User: How can a binder cover a strip of exposed leucines while satisfying the charged side chains around it? My target is an HTH cro/C1-type domain-containing protein from Actinomycetota.

Target: MSEDEGVLAARVDHLFRTVRADDGGEYTFEEVAEAIRAKGGPTISATYLWQLRKGVRDNPTKRHVEALASFFGVPPAYFFDAAEAARIDAELTLLNALRDAPVRQLALRARGLSDKSLATIAEMVERVRELEGLSQEDGSR

Starting minibinder: LSPALEAAVERFARIAIETGDPPGALTIHIAEMLDDGVSLPQIVRAAYEHRVFVERRQREARQ

Computed backbone of the complex, before any changes:
């Protein structure tokens, strides 16, 4: 599709679900709208954001796309370029895995290790994931 | 991004190139930002800049 209709809504929804507020909940539409306005961006209503997320609207202006992208920290291409969306979605997956404190603590304890040691740890993680049945999916899921 | 975060992105991008493991370097940097209380939108922006930085350096090295 550059049938951006369903794809745009899905990517907006994914950002709300994965780029969380400091309290761990999703940003409200009001919070996003206010943050955009506070930075000198366009006036965007909470209802409009809801409509974009649900696919009721699928024709945002360039300014709206740029402001929304900027709020979440993604390039505007996230909404329109499948390859860029895939790369960013992989980064969001990593980010959200690291929000789990035990996972993050492991990563931080790896700081200062040699490149060789870090590679060894990555291999161990892969072996554990295989034992749990997680990494046997060849990227299809 | 703040000047400190921009400097950190550059540092971790250099490590990514030296080790040949950009995902590993990025992982550690994301973990640090989370522990420091950096907001998720800023972390997402830093992750993007990390990748752009690495790609640019790799492209320049091939020329």
């Amino acid at each position: 599709m550059s049938e951006d209709e369903g794809v745009l809504a899905a990517r907006v929804d994914h950002l709300f679900r994965t780029v969380r507020a400091d309290d761990g909940g999703e940003y409200t539409f009001e919070e996003v709208a206010e943050a955009i306005r506070a930075k000198g961006g366009p006036t965007i209503s909470a209802t409009y954001l809801w409509q974009l997320r649900k696919g009721v609207r699928d024709n945002p202006t360039k300014r709206h796309v740029e402001a929304l992208a900027s709020f979440f920290g993604v390039p505007p291409a996230y909404f329109f370029d499948a390859a860029e969306a895939a790369r960013i979605d992989a980064e969001l997956t990593l980010l959200n895995a690291l929000r789990d404190a035990p996972v993050r603590q492991l990563a931080l304890r790896a700081r200062g290790l040699s490149d060789k040691s870090l590679a060894t740890i990555a291999e161990m993680v892969e072996r554990v994931r295989e034992l749990e049945g997680l990494s046997q999916e060849d990227g299809s899921r | 991004l703040s000047p400190a975060l921009e400097a950190a992105v550059e540092r971790f991008a250099r490590i990514a190139i030296e080790t040949g493991d950009p995902p590993g370097a990025l992982t550690i940097h994301i973990a640090e930002m989370l522990d420091d209380g950096v907001s998720l939108p800023q972390i997402v922006r830093a992750a993007y800049e990390h990748r752009v930085f690495v790609e640019r350096r790799q492209r320049e090295a091939r020329q």

Reply: Leucines favor nonpolar cover, while charges need water or polar partners. This binder lays its second and third helices across the site. Every structure and outcome here is predicted, and none comes from measurement.

User: What does A31->Y + L40->V do to the binder?

Reply: It ranks far worse than the start, with no reliable placement. A31 sat against target R104 and L108, and L40 against target V19, R20, L95 and R99. Tyrosine may crowd the interface or valine leave a gap, but their effects cannot be separated.

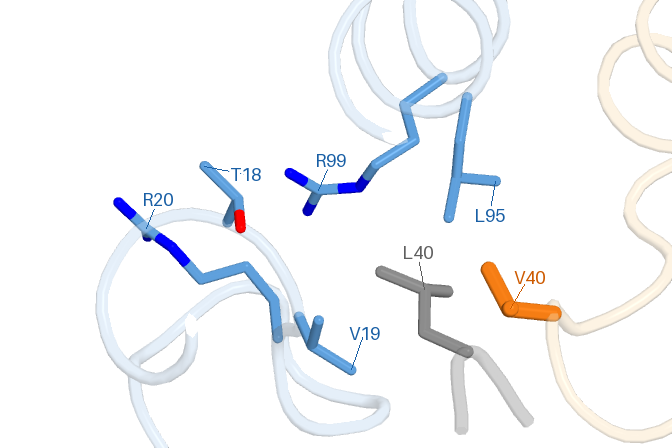
L40->V overlaid on the earlier pose, with the old side chain gray, the new one orange, and target residues including V19, R20 and L95 blue. In every panel, a dashed line is a polar contact in that particular model; the text goes by what most predictions agree on, which may be fewer bonds.

User: And P23->L, in helix 2?

Reply: The modelled interface improves, making this the best design so far. Proline had no steady contact, while leucine grazes target L94, which binder T27 stops touching. That exchange explains little; leucine may simply suit the helix better.

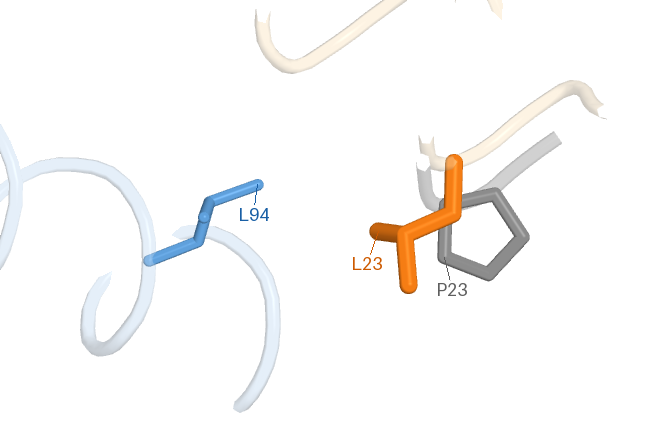
P23->L beside target L94.

User: Building on that, what about I43->L + R51->Y?

Reply: This is a far poorer predicted binder, without a dependable pose. In helix 3, I43 touched target L95, and R51 formed salt bridges with target E84 and E91. Losing those charge pairs is a plausible cause, though reshaping position 43 could also matter.

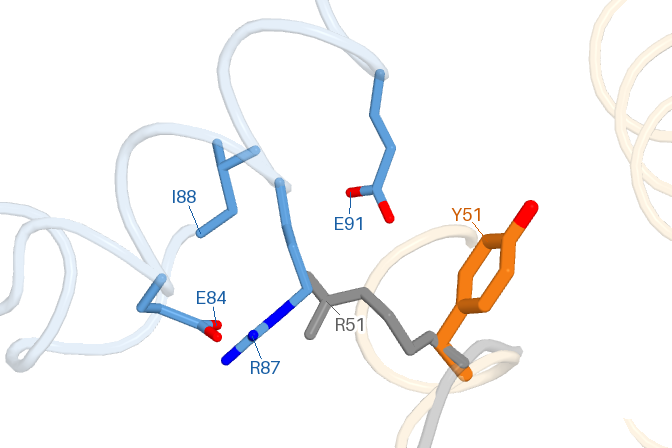
R51->Y overlaid on the earlier pose, near target E84, R87 and E91.

User: How does R45->D fare?

Reply: It ranks far worse. R45 lay against target G73, sharing a backbone-to-backbone hydrogen bond. Aspartate keeps no steady contact, and the binder shifts. Its backbone could make the same bond, so its charge or shorter reach probably unsettles the arrangement.

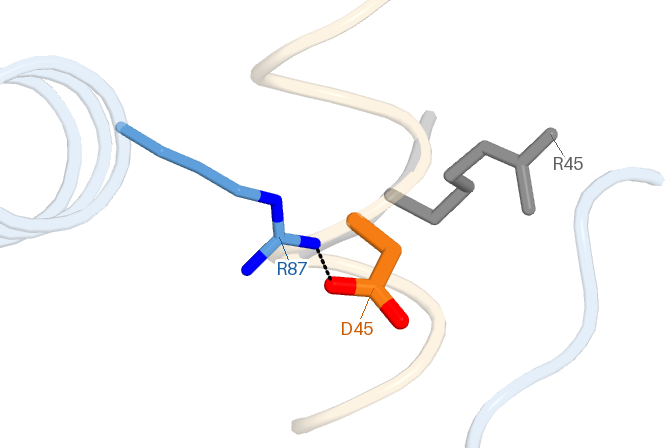
R45->D near target R87, with the old binder overlaid on the new pose.

User: What about L34->F?

Reply: The modelled interface deteriorates. Both side chains reach target L95, L98, R99 and R104 from helix 2. Binder V44 and Y48 gain contacts, while L40 loses target R99, suggesting that the ring forces a less favorable fit.

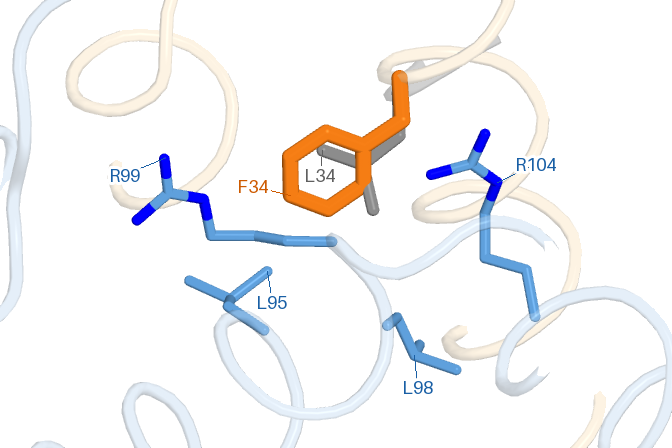
L34->F among target L95, L98, R99 and R104.

User: And I28->V + L34->I + S39->T + Y48->A?

Reply: The design ranks far worse and cannot be placed with confidence. I28 had touched target R111, L34 the leucine strip, and Y48 target P75, while loop residue S39 grazed target D22. Trimming positions 28 and 48 may cost packing, but no mutation is isolated.

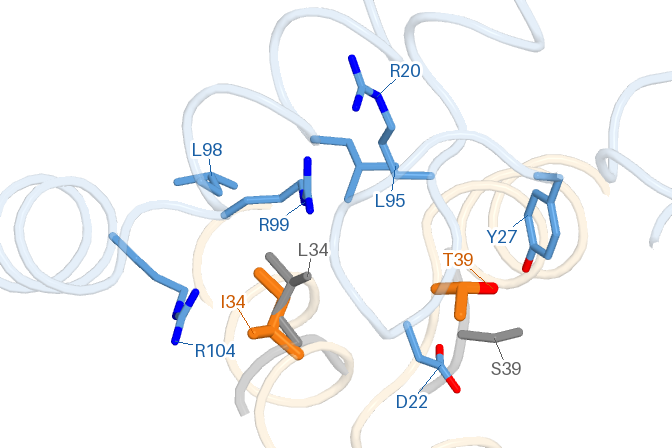
L34->I and S39->T overlaid on the earlier pose, near target D22, L95 and L98.

User: What comes of F12->Y + D35->E?

Reply: A better predicted binder results, and both mutations join L23 in the best design so far. D35 already formed a salt bridge with target R104. The longer glutamate keeps it, rests against target R104 and L108, and hydrogen-bonds to target Q105. Position 12 in helix 1 goes from no steady contact to brushing target R111, so E35 seems the likelier contributor.

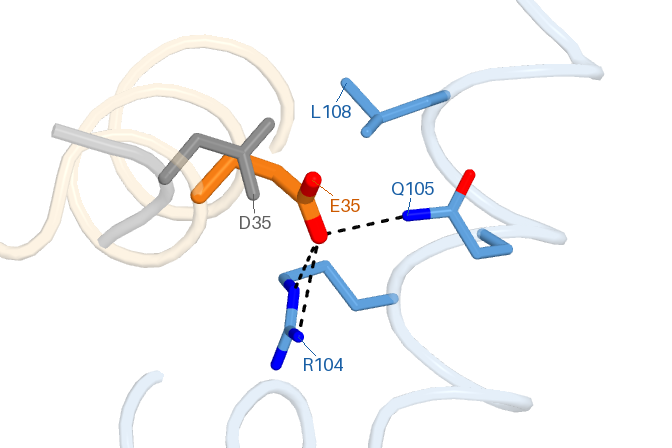
D35->E beside target R104, Q105 and L108.

User: How about I28->L + L34->I + E35->A + L40->P?

Reply: The modelled interface deteriorates sharply. Alanine gives up E35's salt bridge and hydrogen bond, and proline retains only target R20 among L40's partners. Position 28 trades target L108 and R111 for I121, I34 misses target R104, and binder A31 loses its packing. Any of these losses could contribute.

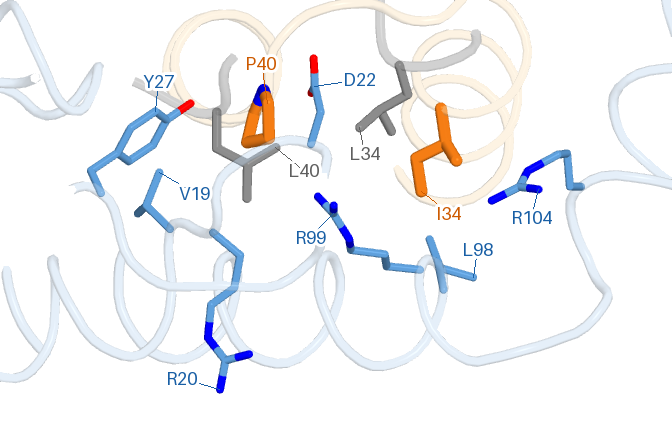
L40->P and L34->I near target R20, L98 and R99.

User: And L23->W + I28->S + E32->W + L34->I?

Reply: That ranks far worse, and no trustworthy pose emerges. Serine shortens a side chain that covered target L108 and R111, and tryptophan cannot replace E32's salt bridge to that arginine. The changes beside the leucine strip, at 23 and 34, may add to the cost.

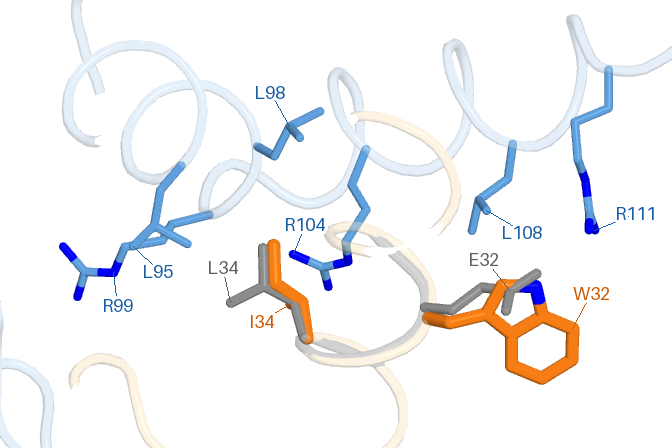
L34->I and E32->W overlaid on the earlier pose, near target L98, R104 and R111.

User: What does E32->W + R51->Y give?

Reply: A far poorer predicted binder, with its placement uncertain. Aromatic rings replace the charges that paired E32 with target R111 and R51 with target E84 and E91. These pairs may help orient the binder, although neither mutation appears alone.

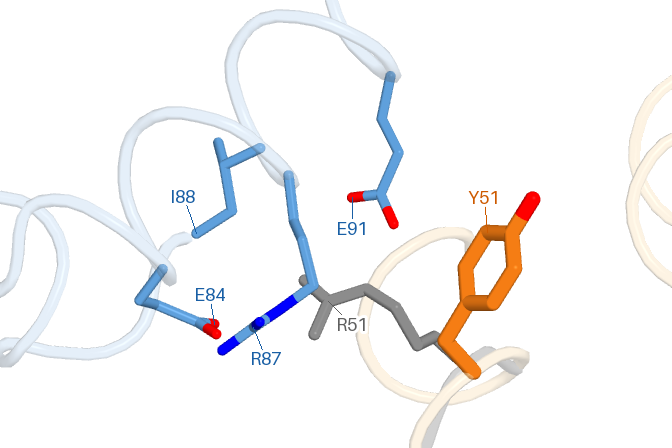
R51->Y overlaid on the earlier pose, beside target E84, I88 and E91.

User: What about E55->D?

Reply: The ranking is essentially unchanged, so E55 stays. Neither acid makes steady target contact from this part of helix 3, and the charge is preserved.

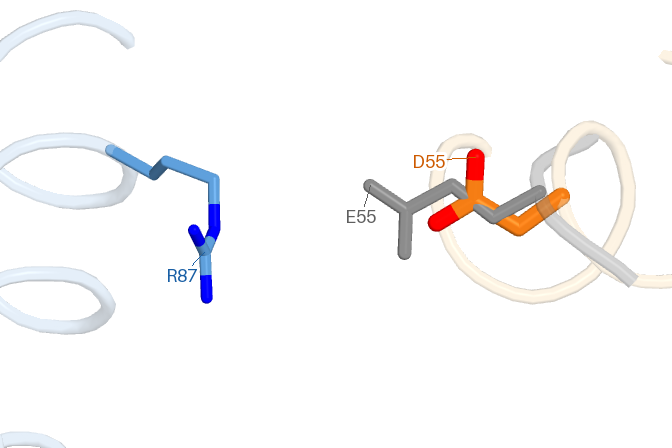
E55->D with target R87.

User: And L34->I + L40->E?

Reply: It ranks about level and is not kept. Glutamate gives up target V19 but still touches R20 and L95, adding a hydrogen bond to the target's R20 backbone and a salt bridge with its R99. Position 34 loses contact with that same R99. Gains and losses may cancel, or both mutations may be neutral.

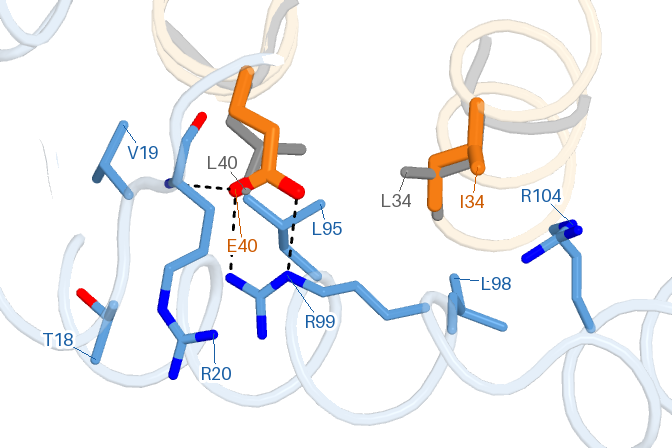
L40->E and L34->I near target R20, L95 and R99.

User: How does I17->M + L40->E + H50->F + F53->R do?

Reply: It ranks better and becomes the best design so far. E40 again adds polar bonds to target R99 and the R20 backbone, where leucine offered only packing, while binder L34 loses target R99. Positions 17, 50 and 53 have no steady target contact before or after. They may act through the binder's fold, so E40 cannot take sole credit.

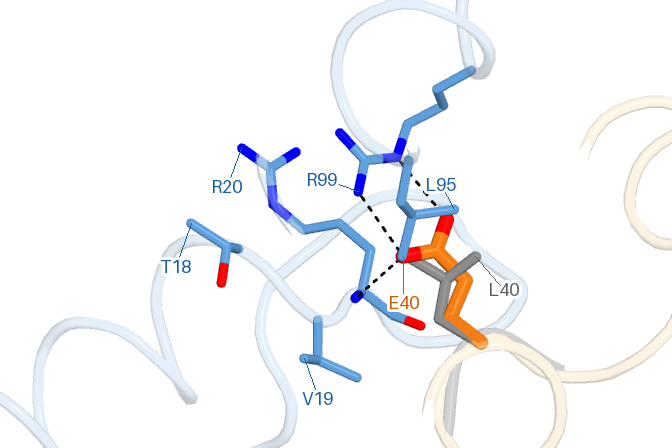
L40->E among target V19, R20, L95 and R99.

User: What happens with V44->Q?

Reply: The modelled interface holds level, and valine stays. Valine touched target V19, G73 and L92; glutamine meets target V74 and L92 and hydrogen-bonds to E91. The new bond may offset lost nonpolar contact.

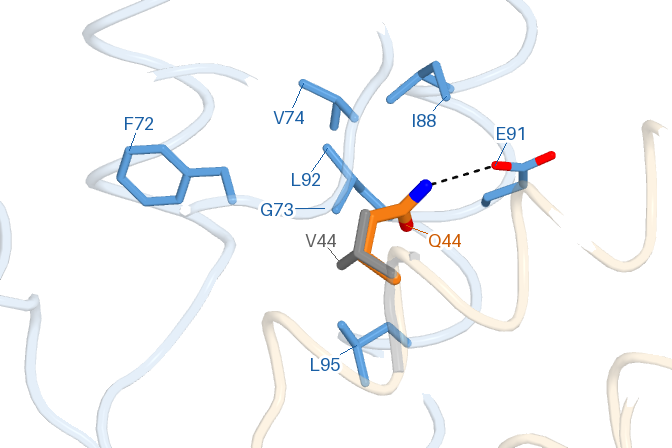
V44->Q near target V74, E91 and L92.

User: And T27->L + L34->W?

Reply: This is a poorer predicted binder. Position 27 exchanges target L94 for A107, and position 34 exchanges target L98 for R99, so each leaves a leucine. As with phenylalanine, a ring may fit badly at 34, though L27 could share the blame.

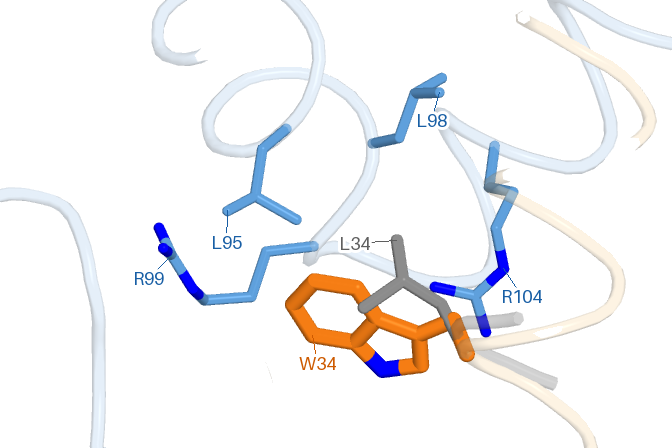
L34->W among target L95, L98, R99 and R104.

User: What about Y12->F + M17->I + L23->P + E40->L?

Reply: It ranks about the same, and these reversions are not adopted. L40 trades glutamate's polar bonds for packing against target V19 and R99, P23 loses a glancing touch on target L94, and positions 12 and 17 have no steady contact either way. The remaining E35, F50 and R53 appear sufficient together to hold the gain.

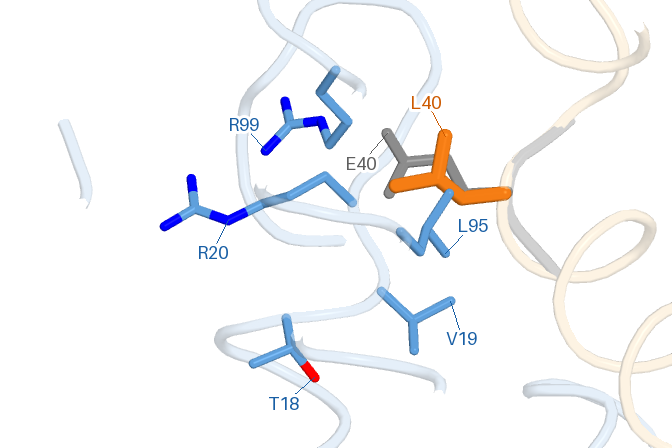
E40->L beside target V19, R20, L95 and R99.

User: And S39->Y + V44->Y?

Reply: The modelled interface deteriorates greatly. Y39 grazes target Y27 and F71 instead of D22. Y44 keeps valine's partners, adding target L95 and a hydrogen bond to R99. However, binder E40 loses packing against target R20 and L95, and binder P41 loses target V19. The rings may be displacing their neighbors.

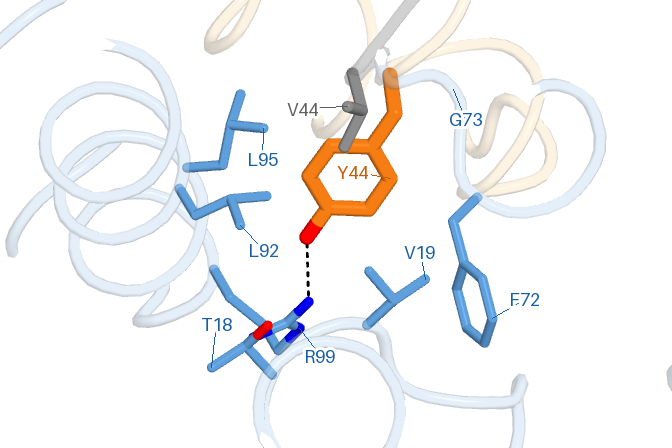
V44->Y near target V19, L92, L95 and R99.

User: Which design is best overall, and what does this target want?

Reply: The best carries F12->Y + I17->M + P23->L + D35->E + L40->E + H50->F + F53->R. It ranks far better than the start, with a confidently predicted interface.

Its sequence: LSPALEAAVERYARIAMETGDPLGALTIHIAEMLEDGVSEPQIVRAAYEFRVRVERRQREARQ

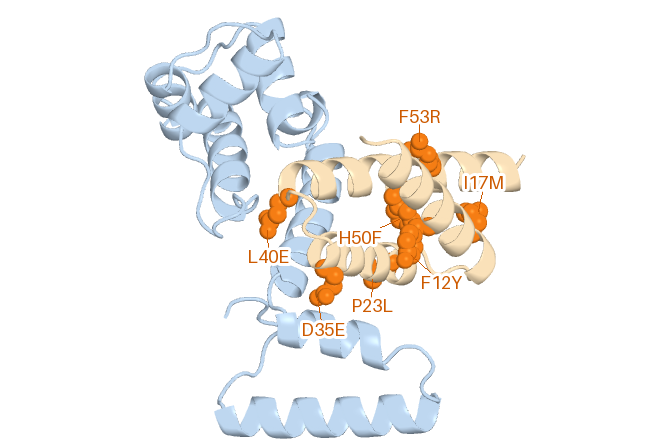
The final complex, with the target pale blue, the binder pale orange and side chains that differ from the start as orange spheres.

The predictions favor compact side chains over the target's L94, L95 and L98, supplied by binder L26, T27, I30, L34 and I43, with a small A31 alongside. Binder P41, V44, R45 and Y48 cover the target loop from F72 to P75.

Around that core, they favor complementary charges: binder E32 with target R111, E35 with target R104, and R51 with target E84 and E91. Position 40 accepts leucine or glutamate, and 44 valine or glutamine.

They disfavor aspartate at 45 and aromatic bulk at 34. Proline at 40 and large rings at 31, 32, 39, 44 or 51 also look risky, though that evidence comes only from combined mutations.